# Tuning a nanobody against a fungal glutaredoxin domain

The target is a glutaredoxin domain-containing protein from a fungus of uncertain classification, possibly just one domain of it. The site is mostly helical and continues into the C-terminal tail. The binder is a 115-residue nanobody. All structures and binding effects here are computed, and none is measured.

Target sequence: MPVKKLLLDLIQKNSTMVFSKSYCPFCNTAKKALSQHKYDFKALELDLEPNGDKIQAQLQALTGQTTVPNIFINQKHIGGCDALLKKLSLENV

Starting nanobody: EVQLVESGGGLVQAGESLRLSCAASGSLSFISVMGWYRQPPGKQREGVAAIINSGNKNYAESVKGRFAISKANAKNTVYLQMNSLRPEDTAVYYCKVRDSYDIYWGQGTQVTVSS

Computed backbone of the complex, before any changes:
């Protein structure tokens, strides 16, 4: 399966999709914030994927974002940890 | 171990201003979000304003242009300047702080706006 198709399928199939690295503190902060606000999310740990570097390159091509976490909610690119925290900042916990 | 102390609430007339302060103390780690929520009488708590460590700010639509959030990092203190107050701004205002491990809430300060 082409990396681009896999990427787009993950975004389409999941209401919240997090492209992450398992060791990244900002990624863990983003996941904790999503859980605290009762979001169902899926995470793909790019550092643990055989094609992680290719997936991250496709994310950059699609979104312009080079960093993790790289977050999609309802198929819309939200951005990274800062953008997520801003989006959630006025929601009830 | 972490304490949030709000101040600056009170009774004011419509159109007047108040400034709320919230000082955070204790064993806090890296603070990523500071903000204000309010609970109007008989209603659910709602978000009012937040400031992210990056300096980005977020406001509820009902307060945009009237309220301003700011912070003093050296004091772990967040402020809410509330201008052009209206009776519907009447609520208990709660400070919120998110650090690396948890979310903390203050005890609340009453703001009452009479017509």
């Amino acid at each position: 399966m082409p990396v681009k198709k896999l990427l787009l399928d993950l975004i389409q199939k999941n209401s919240t999709m997090v492209f992450s690295k398992s060791y990244c503190p900002f990624c863990n902060t983003a996941k904790k914030a999503l859980s605290q606000h009762k979001y169902d999310f899926k995470a793909l740990e790019l550092d643990l994927e055989p094609n992680g570097d290719k997936i991250q390159a496709q994310l950059q091509a699609l979104t312009g974002q080079t960093t993790v976490p790289n977050i999609f909610i309802n198929q819309k690119h939200i951005g990274g940890c800062d953008a997520l925290l801003k989006k959630l900042s006025l929601e009830n916990v | 171990e972490v304490q949030l102390v709000e101040s600056g609430g009170g009774l004011v007339q419509a159109g007047e201003s108040l400034r709320l302060s919230c000082a955070a103390s204790g064993s806090l780690s890296f603070i990523s979000v500071m903000g204000w929520y309010r609970q109007p009488p008989g209603k659910q708590r709602e978000g009012v304003a937040a400031i992210i460590n990056s300096g980005n700010k977020n406001y509820a639509e009902s307060v945009k242009g009237r309220f301003a959030i700011s912070k003093a990092n050296a004091k772990n203190t967040v402020y809410l300047q509330m201008n052009s107050l209206r009776p519907e701004d009447t609520a208990v205002y709660y400070c919120k702080v998110r650090d690396s491990y948890d979310i903390y809430w203050g005890q609340g300060t009453q703001v009452t706006v009479s017509s």

Numbering is sequential along each chain, without an antibody scheme. One side of the target's site runs from F26 to H37, the other from C81 to V93. Every replacement is in the nanobody, and each mutant is built on and compared with the incumbent, the best design so far.

## The hydrophobic contacts and CDR2

V33T/I103S lowers predicted affinity. V33 in CDR1 rests against the target's L85, which threonine hardly reaches. In CDR3, serine trades I103's packing against target Q36 and V93 for a hydrogen bond to Q36. Framework Y37 also loses packing with target E91. Lost nonpolar contact is a plausible cause, though either replacement could be responsible.

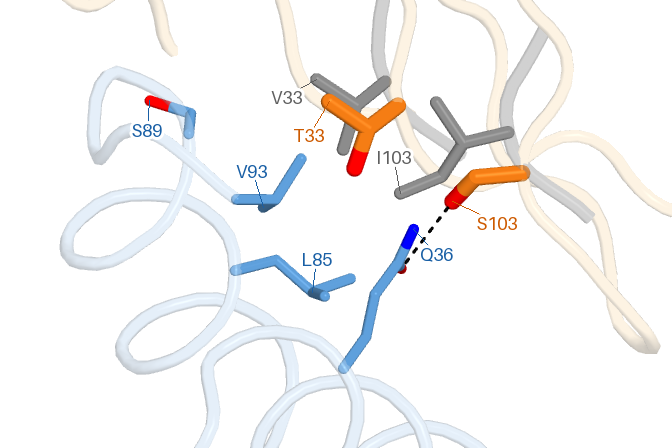
V33T and I103S near target Q36, L85, S89 and V93, with old side chains gray, new ones orange and target residues blue. Here and below, any dashes link polar atoms that lie close in one sampled model; a bond that most other predictions lack is treated as absent in the text.

With N58Y, the modelled interaction gets much weaker. N58 in CDR2 hydrogen-bonds to the target's S89 and K86 backbone while lying against K86 and L90. The mutant has no reliable placement on the target, perhaps because tyrosine cannot reproduce the short amide's bonding geometry.

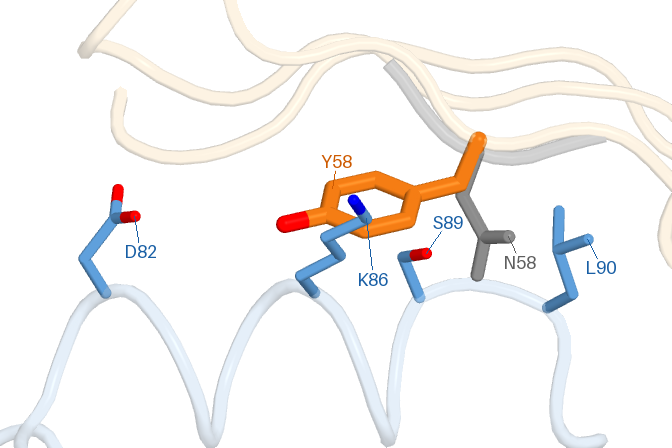
N58Y overlaid on the earlier pose, beside target D82, K86, S89 and L90.

I52H/Y101E comes out far behind in the prediction. I52 in CDR2 covers the target's L85 and K86, and Y101 in CDR3 makes a backbone hydrogen bond with target K32. A polar ring may suit that greasy spot poorly, but no dependable complex emerges, and the two effects cannot be separated.

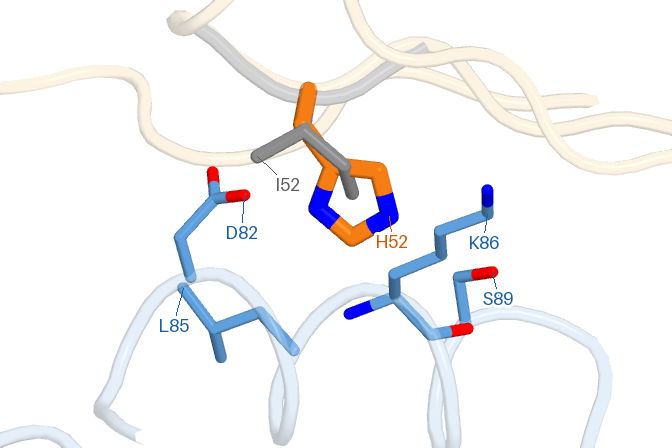
I52H overlaid on the earlier pose, near target D82, L85, K86 and S89.

## Positions 57 and 101, and their neighbors

K57T/Y101D raises predicted affinity and becomes the incumbent. Position 57 in CDR2 only grazes the target's K86 with either side chain. D101 gives up the backbone hydrogen bond with target K32, but lies against that lysine and makes a backbone hydrogen bond with target Q36. Adding an acid near one lysine and removing a positive charge near another could both help, so the credit stays with the pair.

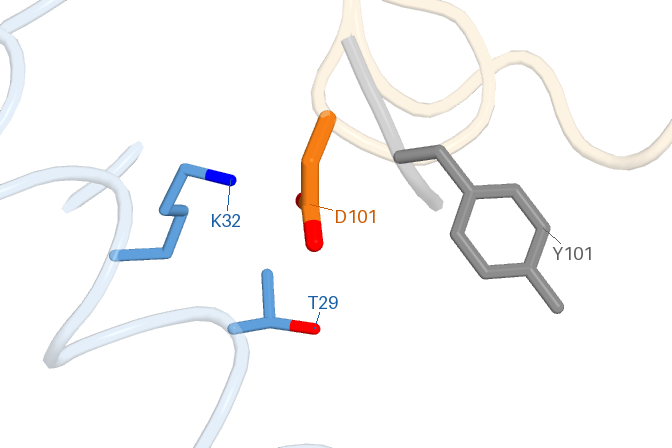
Y101D with target T29 and K32.

N58S is predicted to be very harmful, and the nanobody no longer settles into a trustworthy pose. Serine can hydrogen-bond, but it is probably too short to bridge the target's K86 backbone and S89 as asparagine does.

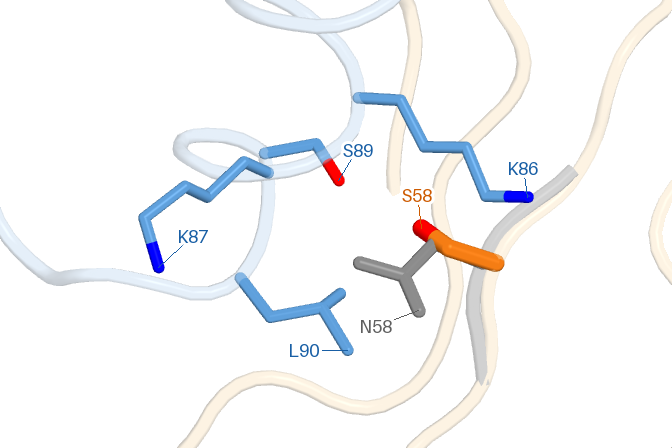
N58S overlaid on the earlier pose, beside target K86, K87, S89 and L90.

For N58W, predicted affinity is far lower, again without a credible complex. Tryptophan replaces the same hydrogen-bonding amide with a bulky ring. With both smaller and larger residues faring badly, the position seems to need asparagine's particular reach and polarity.

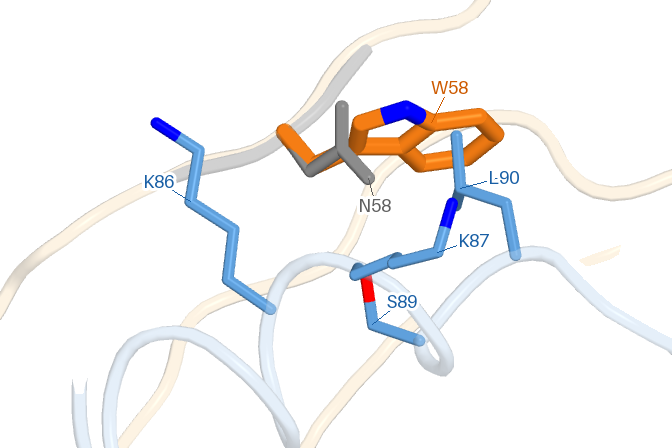
N58W overlaid on the earlier pose, beside target K86, K87, S89 and L90.

S54K makes the modelled interaction much weaker. S54 in CDR2 hydrogen-bonds to the target's D82, so lysine might look like a route to a salt bridge. The mutant's placement is uncertain, however, and I suspect this close contact depends on serine's compact shape.

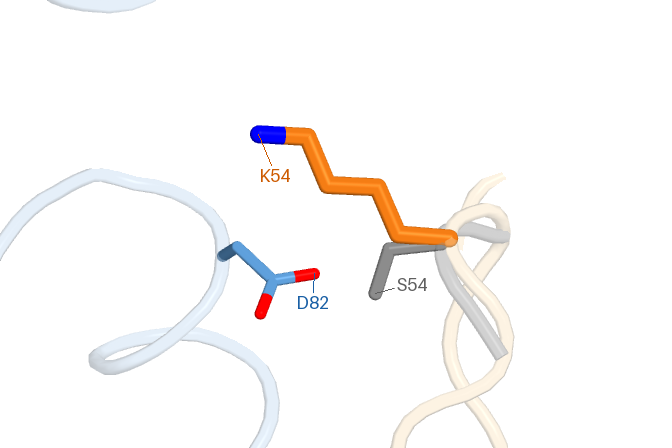
S54K overlaid on the earlier pose, next to target D82.

## The central contacts and the rim

R98Y falls far behind in the prediction. R98 in CDR3 lies against the target's A33 and hydrogen-bonds to its Q36. Tyrosine keeps A33, adds target L85 and hydrogen-bonds to target H37 instead. The binder's I103 gains packing with Q36, but D101 loses its contacts with K32 and Q36. Accommodating the hydroxyl may shift the loop at a cost greater than the new contacts repay.

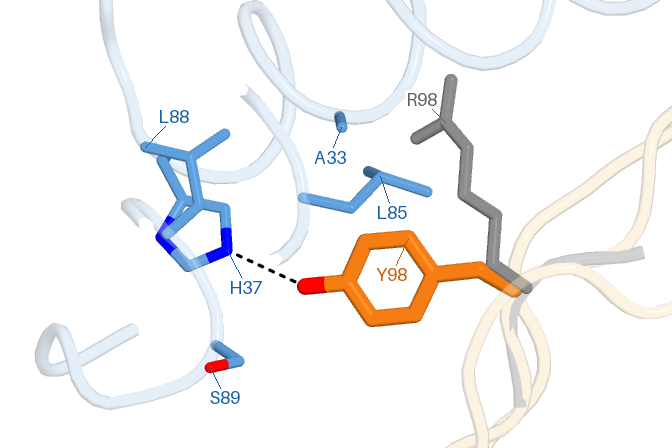
R98Y with the old binder overlaid on the new pose, among target A33, H37, L85, L88 and S89.

Predicted affinity is lower with V33I. Both side chains sit against the target's L85, so the contacts do not explain the drop. Valine may simply fit the space better.

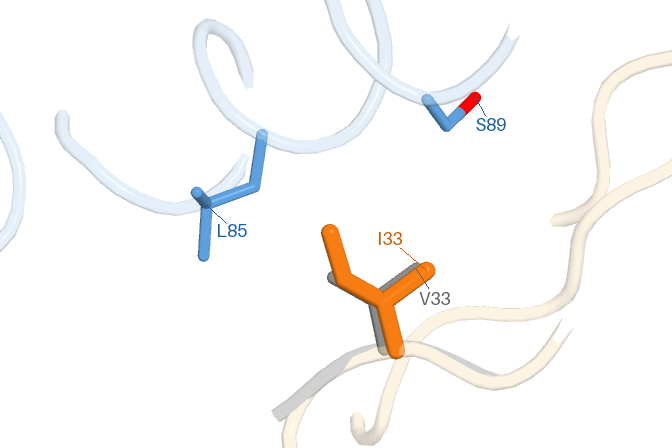
V33I beside target L85 and S89.

Y59W/D101F is predicted to be harmful. Position 59 in CDR2 only skims the target's L90, before and after. F101 hardly reaches target K32 and Q36, giving up aspartate's packing and backbone hydrogen bond, although binder I103 gains contact with Q36. Losing the acid near K32 is a reasonable suspect, but W59 may contribute.

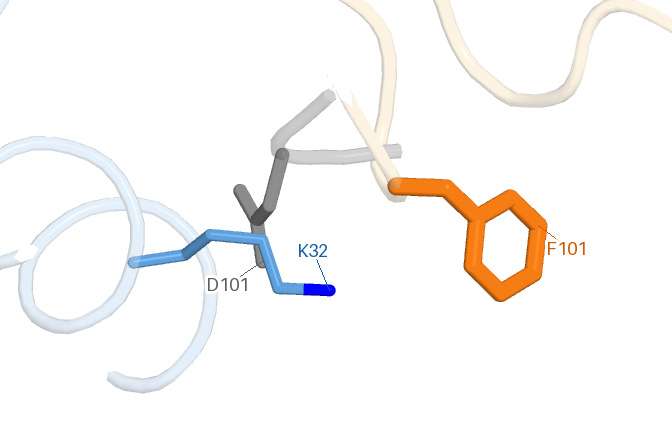
D101F with the old binder overlaid on the new pose, near target K32.

## Along CDR2

I52L/S54G gives much lower predicted affinity and no well-defined complex. Leucine changes the branching of the side chain covering target L85 and K86. Glycine removes the hydroxyl that bonds to target D82 and can loosen the loop. Either might unsettle CDR2.

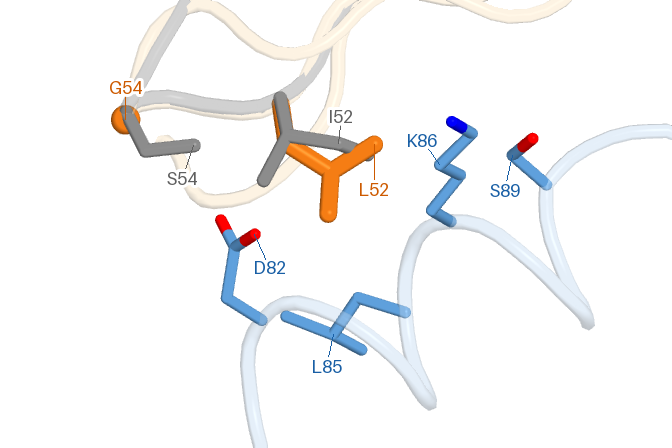
I52L and S54G overlaid on the earlier pose, near target D82, L85, K86 and S89.

Under Y59L, the modelled interaction weakens sharply, and the binder's placement becomes unreliable. Y59's marginal contact with target L90 does not account for this. The tyrosine may instead support the nanobody's own structure next to N58.

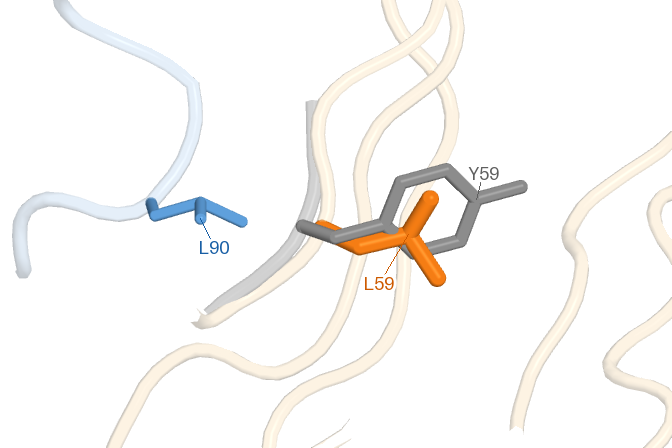
Y59L overlaid on the earlier pose, near target L90.

N53Y comes out ahead in the prediction and takes over as the incumbent. N53 has no consistent contact with the target, whereas tyrosine lies against its F26, D82 and L85 and hydrogen-bonds to the D82 backbone. Binder F30 also gains contact with F26, and I52 and S54 with D82, while binder A50 loses target S89. This single replacement probably works by covering unused nonpolar surface with a ring whose hydroxyl can find a partner.

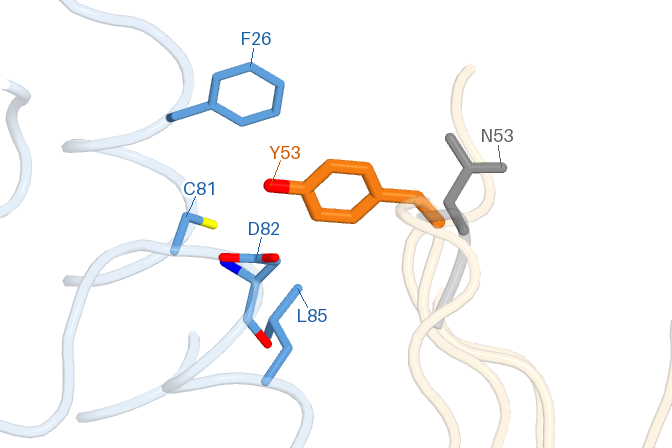
N53Y among target F26, C81, D82 and L85.

S54P/T57V is predicted to be strongly harmful. In the new incumbent, S54 rests against target D82, and T57 makes a backbone hydrogen bond with target K86. The mutant has no convincing pose. Proline could distort the CDR2 turn, though this pair alone cannot establish that.

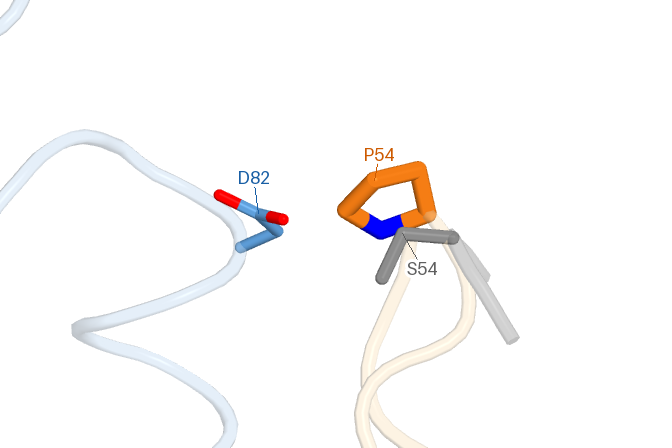
S54P overlaid on the earlier pose, next to target D82.

## Across the three loops

With V33F/D101W, predicted affinity drops a long way. F33 contacts the target's S89 in place of L85. W101 only brushes target K32, losing the salt bridge D101 now makes there and the backbone hydrogen bond with target Q36. Binder Y37 loses packing with target L90 and E91, and T57 loses its bond to K86. Such scattered losses suggest that the added bulk shifts the whole nanobody.

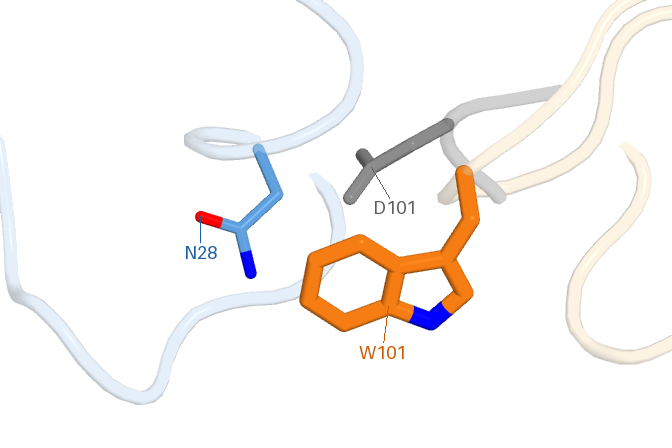
D101W with the old binder overlaid on the new pose, near target N28.

I52A/T57P ends up far behind in the prediction, with no dependable pose. Alanine removes most of the side chain covering target D82, L85 and K86. Proline constrains the backbone where T57 bonds to K86 and has no amide hydrogen to donate. Both are plausible liabilities.

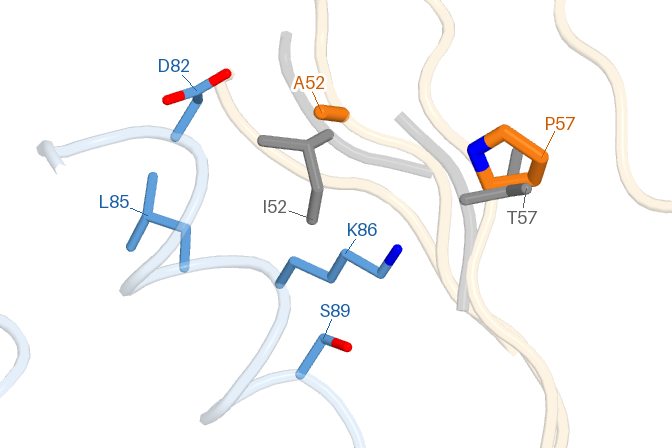
I52A and T57P overlaid on the earlier pose, near target D82, L85, K86 and S89.

T57V/R98F strengthens the modelled interaction and becomes the incumbent. V57 loses the backbone hydrogen bond with target K86. F98 gives up arginine's bond to target Q36, but nestles among the target's T29, K32, A33 and L85. Binder S100 gains packing and a hydrogen bond with target T29, and A50 regains S89. D101 loses packing with K32 but keeps the salt bridge.

The ring's broad contact is the likeliest source of the gain, although it is not isolated. The contrast with R98Y suggests that a ring fits here better without a hydroxyl. V57's presence also points toward proline as the trouble in S54P/T57V.

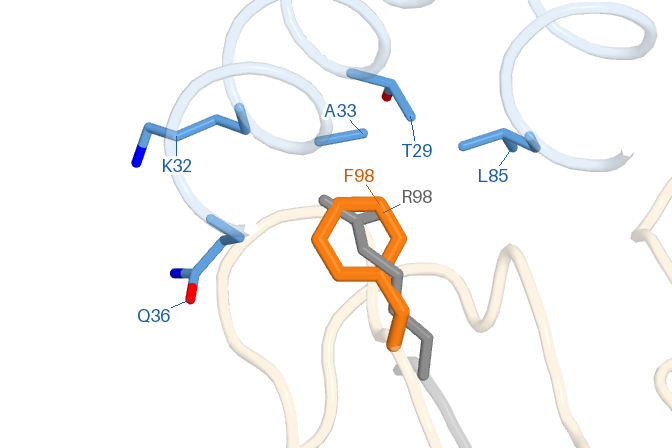
R98F among target T29, K32, A33, Q36 and L85.

## The assembled interface

The best design overall carries N53Y/K57V/R98F/Y101D. Its predicted affinity is much higher than that of the start, and its interface is modelled with confidence.

Final nanobody: EVQLVESGGGLVQAGESLRLSCAASGSLSFISVMGWYRQPPGKQREGVAAIIYSGNVNYAESVKGRFAISKANAKNTVYLQMNSLRPEDTAVYYCKVFDSDDIYWGQGTQVTVSS

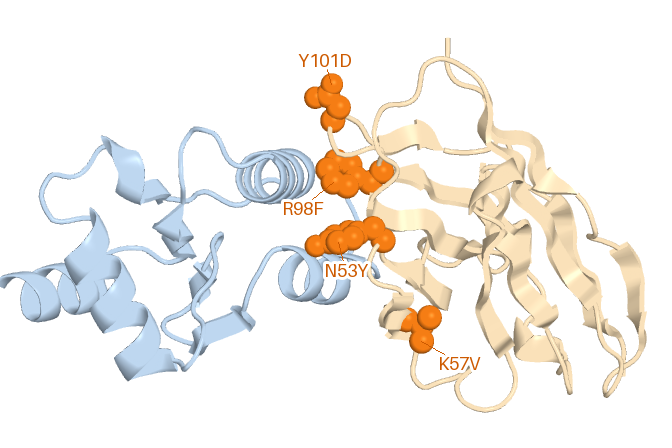
The final complex, with the target pale blue, the binder pale orange and side chains that differ from the start as orange spheres.

The predictions favor a closely fitted nonpolar cluster around the target's L85, made of binder V33, I52, Y53 and F98. Y53 extends it to target F26 and the D82 backbone, and F98 to target T29, K32 and A33. Around that core they favor N58 for target K86 and S89, compact S54 beside target D82, and D101 opposite target K32. Binder Y37, I103 and W105 hold the target's tail, and position 57 accepts threonine or valine.

The predictions argue most directly against replacing binder N58 or putting isoleucine at 33, lysine at 54, leucine at 59 or tyrosine at 98. On weaker evidence from paired replacements, they also disfavor changing I52, shrinking I103, adding proline to CDR2, or placing large aromatic rings at 33 or 101.